Substitutions in an antibody Fv against a putative viral peptidase

The target is a putative peptidase from a viral metagenome, possibly a single domain of it: MSLKREEFACKGKDCCGGQVILDSIFFAMLSRARVMADVPFVINSGYRCPKHNFKEGSTSLNHVSGRAADIKAEDNYTRGRILFGLYRTGFTRVGISKEKGFIHCDTMDEMESCWLY

Starting Fv, with VH and VL each numbered sequentially: VH: DVQLQESGPSLVKPSQTLSLTCSVTGDSVILGLWSWIRKFPGNRLEYMGYVNFRGRTYYNPSLKSRISITRDTSKNQYYLDLNSVTTEDTATYYCANDYEYYWGQGTLVTVSA VL: DIVLTQSPATLSVTPGNSVSLSCRASQSVVFNFHWYQQKSHESPRLLIKATSTRMSGIPSRFSGSGSGTDFTLSINSVETEDFGMYFCQQEGIFSITFGGGTKLEIK

This is the structural model for those sequences.
């Protein structure tokens, strides 16, 4: 199923009321990654407004920029399919949390990086 | 509908650079995953490489030191440069879209002295 | 790199009969496996993506199956328009390779 912009809304309570700030190139890339991966992308976190990002304890602004998402990945098959779609379409910044069951991706202008949480 | 059309020389001398253009219509070169594939005499296919959304490339390791894939988003085109060709580079060259799997018509390039 | 070996190299068949084309990989294919058809003077056309997903407009007589290292394209009741070359492809993140092809020809 195609991704919709509202799935990336800030999920914080008592902050921005569910704003969506989402870079159009990032959204296009992620939408095509989902098609190539051929599994659902459940967006655990997309845009985070500054207030919510601070409350989450984040020291980075990746999600504040509207150029990042955390995708639910709770089993090996789903994780592999998501990674395939992300890398084939051009994502170079990917973080993996097995324990919390998600994959982070973003299009921030930095060197290629894959990390574990 | 996406359409791809290869253009360039049909004859190249050994040691020269083979340069091909793919003209894309029906989609933006910015928004795709664009590749070059070649078919040798004897029907062997070789995936040469691609350029993606961020202008980043992947090259087949067998070609890595000789190949360059670039794009011009204002002309909606992407390009193949293959350096230091030999007669073993004689093939039909295809441009292709790896997201929707459309292929161009193909262009035969002969490398001969 | 993953080597794809197609067999047979040539398959002669009378229209109306069914055939199976084999593709064996040197390593397990983890991500994607595809089948292409190429008729004389045409570009390759994707028939089956992701092992078994028939592309839009492809007749139901074509089907794909397999996993790991062994993959099969089946054509039930071959028709005259089916003759030509068939190629398998594996598509990974850092490795994309094609098989050597099977020529399907009239007996």
């Amino acid at each position: 199923m195609s991704l919709k912009r509202e799935e990336f809304a800030c999920k914080g309570k008592d902050c921005c009321g569910g704003q969506v700030i989402l870079d159009s190139i990032f959204f296009a890339m992620l939408s095509r990654a989902r098609v190539m991966a051929d599994v659902p992308f459940v967006i655990n976190s997309g845009y985070r407004c500054p207030k919510h990002n601070f409350k989450e304890g984040s020291t980075s602004l990746n999600h504040v920029s509207g150029r990042a998402a955390d995708i639910k990945a709770e089993d090996n098959y789903t994780r592999g399919r998501i990674l395939f779609g992300l890398y084939r379409t051009g994502f170079t910044r990917v973080g993996i949390s097995k324990e919390k069951g998600f994959i982070h991706c973003d299009t921030m202008d930095e060197m290629e990086s894959c990390w574990l949480y | 509908d996406v359409q791809l059309q290869e253009s360039g020389p049909s004859l190249v001398k050994p040691s020269q650079t083979l340069s091909l253009t793919c003209s894309v219509t029906g989609d933006s070169v910015i928004l795709g995953l664009w590749s070059w594939i070649r078919k040798f005499p004897g029907n062997r296919l070789e995936y040469m490489g691609y350029v993606n959304f961020r202008g980043r490339t992947y090259y087949n390791p067998s070609l890595k030191s000789r190949i360059s894939i670039t794009r011009d988003t204002s002309k909606n085109q992407y390009y193949l440069d293959l350096n230091s060709v030999t007669t073993e580079d004689t093939a039909t060259y295809y441009c292709a879209n790896d997201y929707e799997y459309y292929w161009g018509q193909g262009t035969l390039v002969t490398v001969s002295a | 790199d993953i080597v794809l070996t197609q067999s047979p190299a040539t398959l002669s068949v009378t229209p109306g009969n069914s055939v199976s084309l084999s593709c064996r990989a040197s390593q397990s294919v983890v991500f994607n496996f595809h089948w292409y058809q190429q008729k004389s003077h045409e570009s390759p056309r994707l028939l089956i993506k992701a092992t078994s997903t028939r592309m839009s407009g492809i007749p139901s007589r074509f089907s794909g199956s397999g996993s790991g290292t062994d993959f099969t394209l089946s054509i039930n009741s071959v028709e005259t328009e089916d003759f030509g070359m068939y190629f398998c492809q594996q598509e990974g993140i850092f490795s994309i390779t094609f098989g050597g092809g099977t020529k399907l020809e009239i007996k």

All structures and effects on binding are computational predictions, not measurements.

Round 1. VH R54T replaces a CDR-H2 arginine that rests against target Met29 in the starting design, our first reference. Predicted affinity is essentially unchanged, and the reference stays. Threonine also reaches Met29, which suggests that this contact needs neither length nor positive charge.

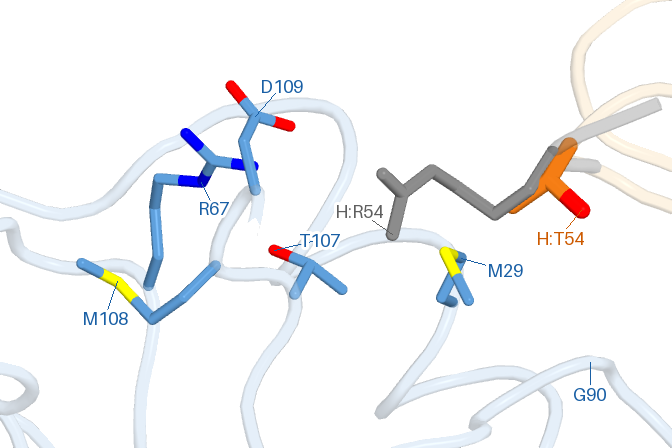
VH R54T near target Met29 and Thr107, with the old side chain gray, the new one orange and target residues blue. Only one of the repeated predictions is pictured each time, with dashes for its possible hydrogen bonds; the text goes by what most predictions agree on, which may be fewer bonds.

Round 2. VH R56Y/D98G comes with VL G92L. VH Arg56 (CDR-H2) touches target Thr92 and forms a salt bridge with Glu112, VH Asp98 (CDR-H3) pairs with target Arg88, and VL Gly92 (CDR-L3) grazes target Phe84 and Arg88. Predicted affinity decreases sharply, so the set is discarded. The variant cannot be placed reliably on the target. Removing the charged partners is a plausible cause, though the added leucine could also contribute.

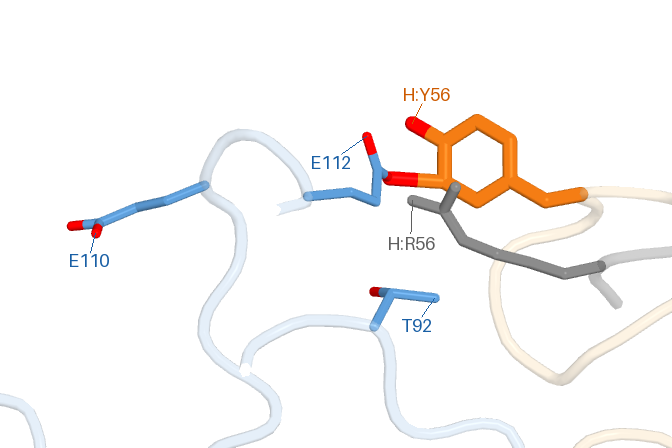
VH R56Y with target Thr92, Glu110 and Glu112.

Round 3. VL F31Y alters a CDR-L1 residue that lies against target Phe84 and hydrogen-bonds through its backbone to Arg81. Predicted binding holds level, and phenylalanine is retained. Tyrosine preserves these interactions, and its hydroxyl apparently adds little.

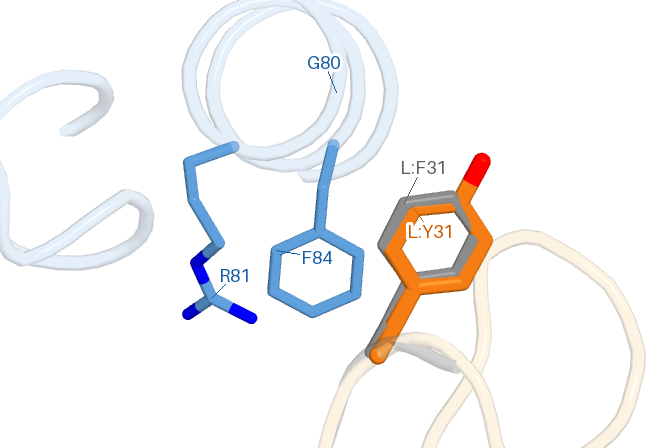
VL F31Y with target Gly80, Arg81 and Phe84.

Round 4. VH Y99D is combined with VL G92D. VH Tyr99 in CDR-H3 covers target Arg32, Val35 and Met36, while VL Gly92 sits at the edge of target Phe84 and Arg88. The variant is about as good a predicted binder as the reference and is not adopted. VH Asp99 gives up Val35 but forms a salt bridge with Arg32, and VL Asp92 remains peripheral. The new charge pair may offset the missing ring.

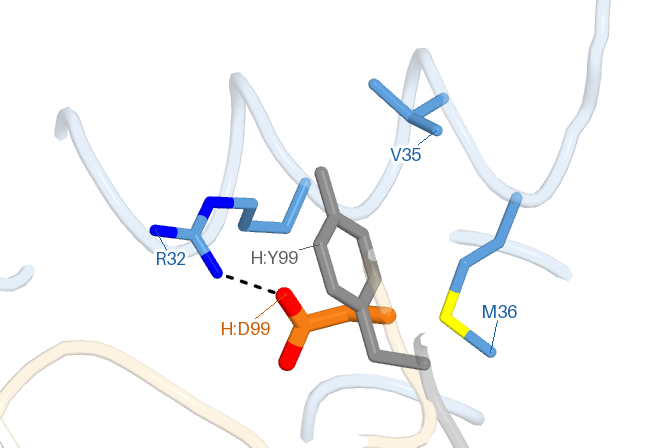
VH Y99D with target Arg32, Val35 and Met36.

Round 5. VL F31N/N32M changes adjacent CDR-L1 residues, each touching target Phe84 and hydrogen-bonded to Arg81. The pair is predicted to diminish binding and is dropped. Both new residues still meet Phe84, but neither hydrogen-bonds to Arg81. New bonds elsewhere, including VL Thr53 to target Asp38, seem not to compensate.

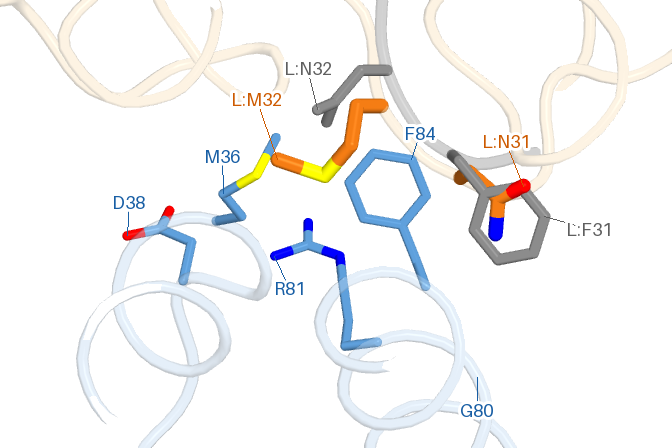
VL F31N/N32M with target Arg81 and Phe84.

Round 6. VH L31Y joins VL F31W/G92D. The backbone of VH Leu31 (CDR-H1) bonds to target Arg32, VL Phe31 engages target Arg81 and Phe84, and VL Gly92 has only marginal contact. This is a much poorer predicted binder, and the reference stands. VH Tyr31 loses the Arg32 bond and lies against target Ile25 and Ala28. VL Trp31 keeps the old contacts and adds target Gly80, while VL Asp92 stays peripheral. The larger rings may fit badly, but their effects cannot be separated.

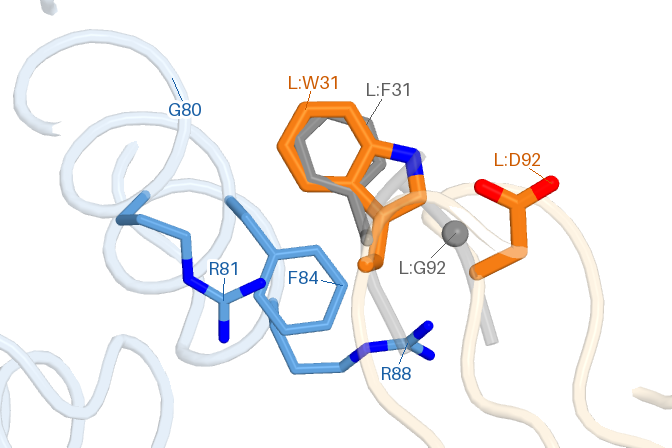
VL F31W/G92D with target Gly80, Arg81, Phe84 and Arg88.

Round 7. VH L33F/Y99N accompanies VL T51V. VH Leu33 (CDR-H1) leans on target Arg88, VH Tyr99 spans target Arg32, Val35 and Met36, and VL Thr51 (CDR-L2) makes no lasting contact. Predicted affinity decreases greatly, and none is kept. VH Phe33 reaches Met36 as well as Arg88, VH Asn99 retains only Met36, and VL Val51 stays clear of the target. Reduced coverage of that helix is one possible cause.

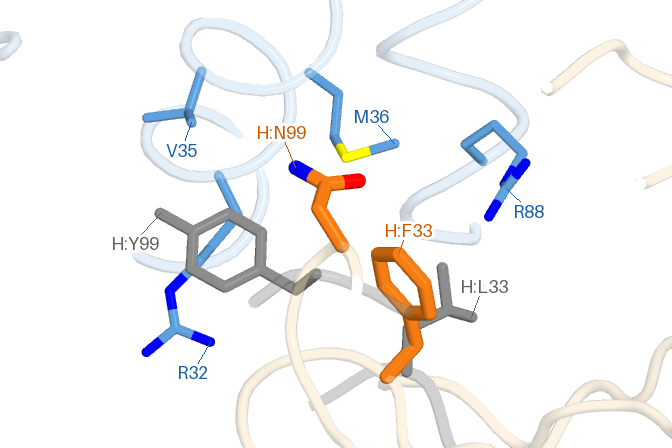
VH L33F/Y99N with target Arg32, Val35, Met36 and Arg88.

Round 8. VL E91H replaces the CDR-L3 glutamate that touches target Phe84 and forms a salt bridge with Arg88. The substitution is predicted to diminish binding severely, so glutamate stays. No dependable bound arrangement emerges. Histidine is mostly neutral and cannot replace a carboxylate, suggesting that this charge pair anchors the interface.

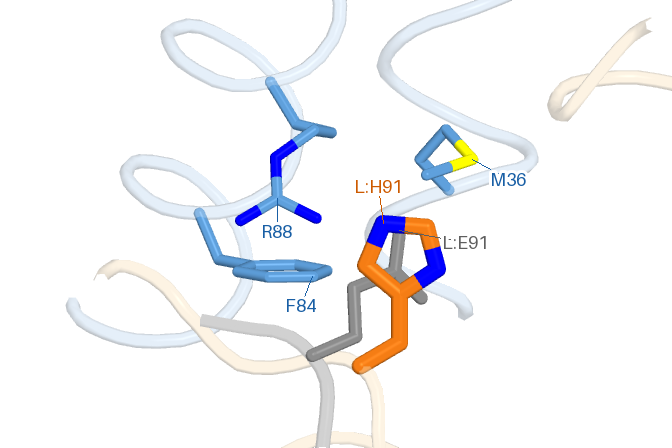
VL E91H with target Met36, Phe84 and Arg88.

Round 9. VH G32N/Y99F changes a CDR-H1 glycine that skims target Arg32 and the tyrosine over target Arg32, Val35 and Met36. Predicted affinity increases, and this becomes the reference. VH Asn32 remains marginal, while VH Phe99 contacts target Arg32, Met36, Arg88 and Thr89. Elsewhere, VH Ile30 and Leu31 gain target Ile25, but the VH Leu31 bond to Arg32 and the VH Arg56 salt bridge disappear. A ring without a hydroxyl may settle better between the helices, although asparagine could also reshape its loop.

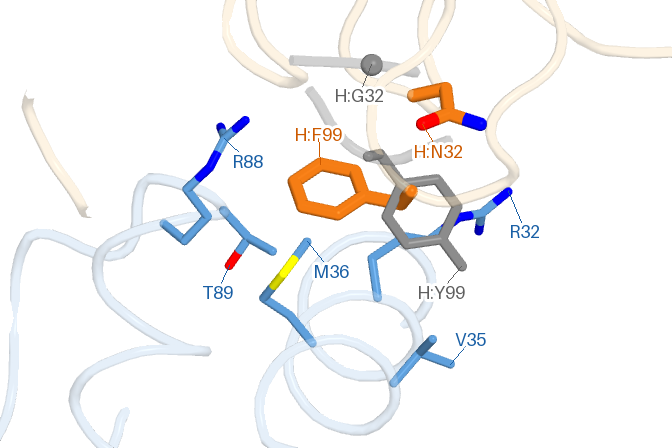
VH G32N/Y99F with target Arg32, Met36, Arg88 and Thr89.

Round 10. VH Y101R is paired with VL F31L/E91M. VH Tyr101 (CDR-H3) brushes target Met36, VL Phe31 engages target Arg81 and Phe84, and VL Glu91 touches target Met36 and pairs with Arg88. The result is a far poorer predicted binder and is set aside. Its position on the target is uncertain. Losing the Glu91 charge would fit round 8, though the other substitutions may share responsibility.

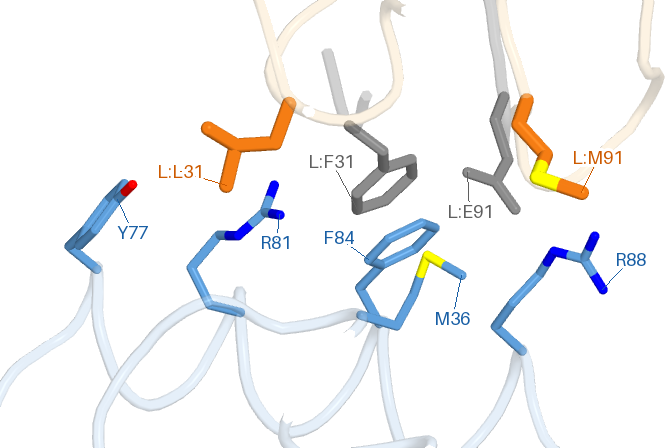
VL F31L/E91M, laid onto the earlier design's pose, with target Arg81, Phe84 and Arg88.

Round 11. VH R56E reverses the charge of a residue that now touches target Glu110 without a salt bridge. The substitution is predicted to boost binding and is carried forward. Glutamate itself only grazes target Gly90. Nearby, VH Arg54 loses its contacts with target Thr107 but also moves away from the like-charged target Arg67. Relief of that repulsion may account for the gain.

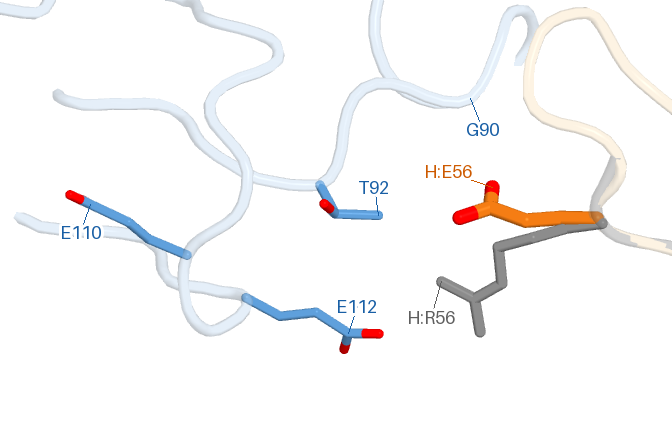
VH R56E with target Gly90, Thr92, Glu110 and Glu112.

Round 12. VH N52T/E56R comes with VL F94I. In CDR-H2, VH Asn52 skims target Thr89 and Gly90, and VH Glu56 skims Gly90. VL Phe94 (CDR-L3) has no persistent contact. This is a better predicted binder and the new reference. VH Thr52 sits against Thr89, and the restored VH Arg56 meets target Gly90 and Thr92 and pairs with Glu112. VL Ile94 stays off the target. VH Leu31 regains its Arg32 bond, and VH Leu33 contacts target Met36 and Arg88. Arginine at VH 56 may pay off when its surroundings let it reach Glu112, but no substitution is isolated here.

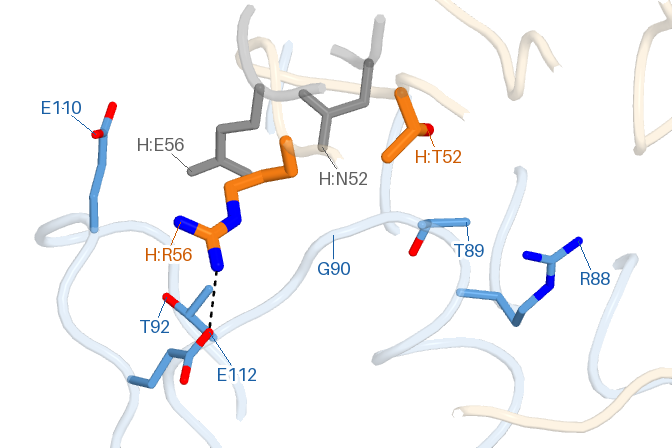
VH N52T/E56R with target Thr89, Gly90, Thr92 and Glu112.

Round 13. VH F99N replaces the ring now lying across target Arg32, Val35 and Met36. Predicted affinity decreases, and phenylalanine stays. Asparagine touches only Arg32, and the salt bridge from VH Asp98 to target Arg88 is lost. A small neutral amide probably offers neither a ring's nonpolar surface nor the compensating charge of aspartate in round 4.

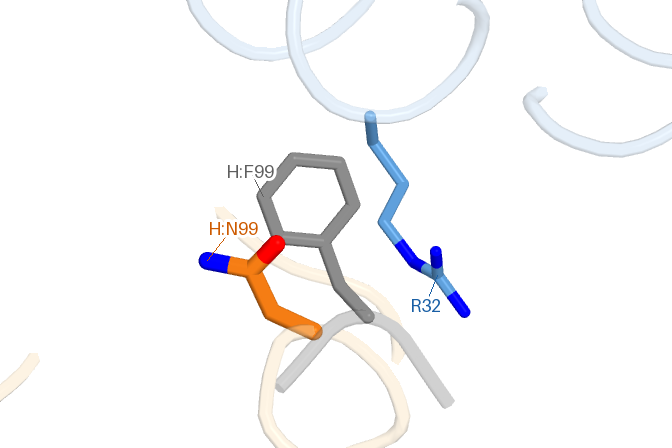
VH F99N with target Arg32, the old binder laid onto the new pose.

Round 14. VH L31D changes a residue whose backbone hydrogen-bonds to target Arg32. There is no appreciable change in predicted affinity, and the reference keeps leucine. The bond survives, as a main-chain interaction can when the side chain changes. VH Asp27 gains a salt bridge with Arg32, without evident net benefit.

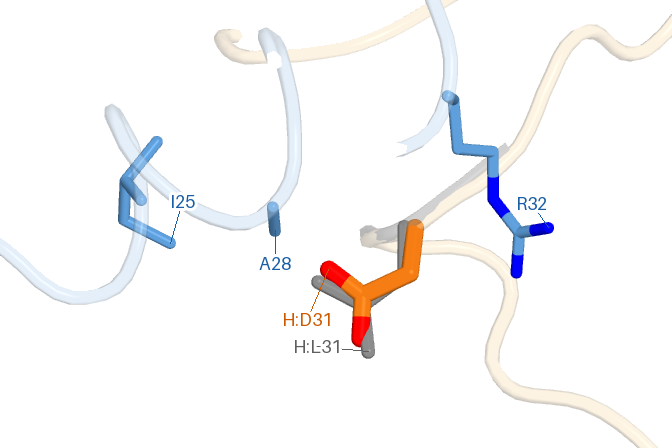
VH L31D with target Ile25, Ala28 and Arg32.

Round 15. VH F53I/R54Q alters the CDR-H2 tip. VH Phe53 covers target Ala28, Met29, Arg32 and Thr89, while VH Arg54 touches target Met29 and Thr107 and bonds to the backbone of Asp109. The variant is a poorer predicted binder and is rejected. Each new residue retains only Met29. Round 1 hints that the ring is the greater loss, but Arg54 has acquired contacts since then, so both may matter.

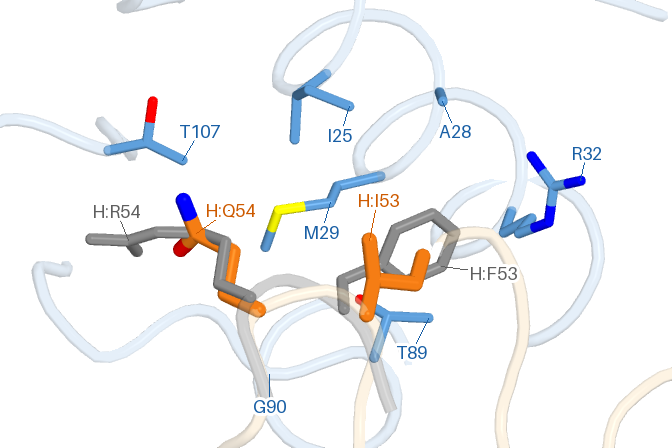
VH F53I/R54Q with target Ala28, Met29, Arg32, Thr89 and Thr107.

Round 16. VH L33G removes the side chain lying against target Met36 and Arg88. Predicted affinity decreases steeply, so leucine remains. Glycine makes no stable contact, and hydrogen bonds from VH Tyr50 to Arg88 and VH Leu31 to target Arg32 also vanish. Leucine likely fills space that keeps its neighbours in position.

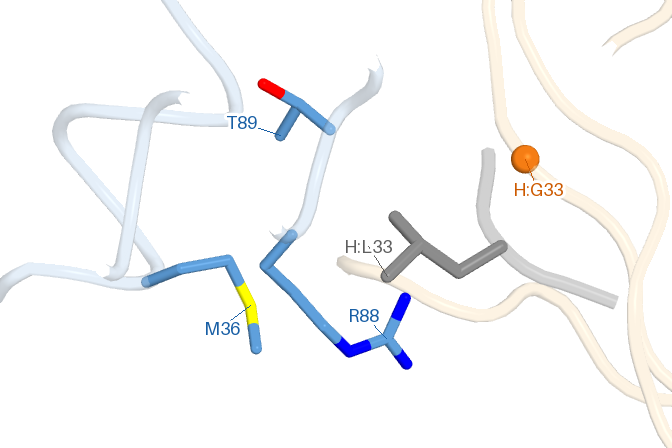
VH L33G with target Met36, Arg88 and Thr89.

Round 17. VH L33R puts a long, charged side chain in place of the same leucine, beside target Met36 and Arg88. It is predicted to diminish binding and is not kept. Arginine bonds to the Arg88 backbone but brings like charges together, and the Met36 contact and VH Asp98 salt bridge are lost. Repulsion probably outweighs the new bond.

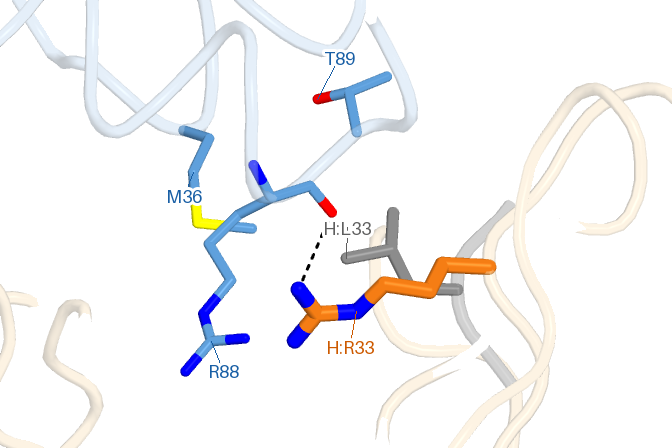
VH L33R with target Met36, Arg88 and Thr89.

Round 18. VH D98Q neutralizes the CDR-H3 aspartate paired with target Arg88. The variant is a much poorer predicted binder, leaving the reference unchanged. Glutamine hardly reaches Arg88, and VH Leu33 loses target Met36. A new salt bridge from VH Glu100 to target Arg32 does not rescue it, suggesting that the location of the acid matters.

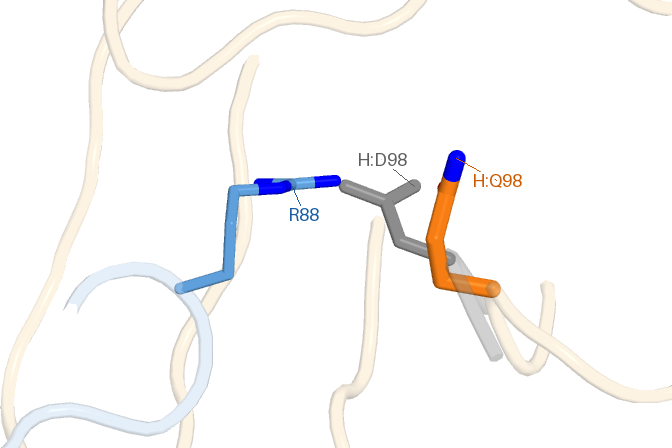
VH D98Q with target Arg88.

The best design is the round 12 reference, carrying VH G32N/N52T/Y99F and VL F94I. It is a far better predicted binder than the start, with a confidently modelled interface.

Final sequence: VH: DVQLQESGPSLVKPSQTLSLTCSVTGDSVILNLWSWIRKFPGNRLEYMGYVTFRGRTYYNPSLKSRISITRDTSKNQYYLDLNSVTTEDTATYYCANDFEYYWGQGTLVTVSA VL: DIVLTQSPATLSVTPGNSVSLSCRASQSVVFNFHWYQQKSHESPRLLIKATSTRMSGIPSRFSGSGSGTDFTLSINSVETEDFGMYFCQQEGIISITFGGGTKLEIK

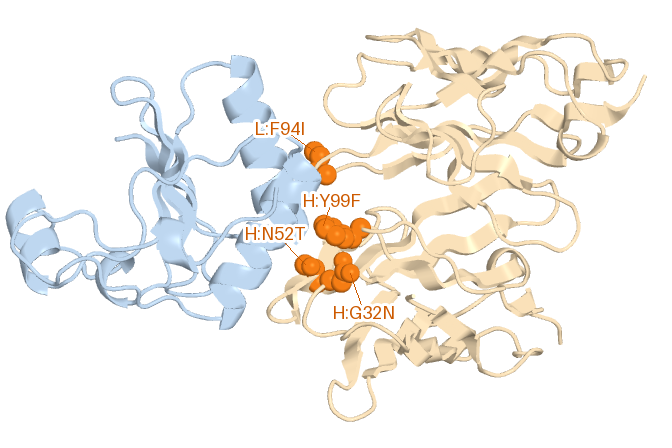
The final complex, with the target pale blue, the binder pale orange and side chains that differ from the start as orange spheres.

The predictions favor a binder organized around target Arg88, with acids at VH 98 and VL 91, leucine at VH 33, and hydrogen bonds from VH Tyr50. Neutralizing either acid, removing the leucine side chain or replacing it with arginine lowers predicted affinity.

Along the target helix from Ala28 to Met36, the predictions favor aromatic rings at VH 53 and VH 99. Aspartate at VH 99 appears tolerable, whereas asparagine is best avoided. Target Arg81 and Phe84 suit phenylalanine or tyrosine at VL 31 with asparagine at VL 32, and VL Ile93 adds nonpolar contact with target Phe84 and Tyr87.

The edges depend more on context. VH 31 accepts leucine or aspartate, while the preferred design has threonine at VH 52 against target Thr89 and arginine at VH 56, placed to reach target Glu112. Extra peripheral contacts are not predicted to make up for disturbing the residues around target Arg88.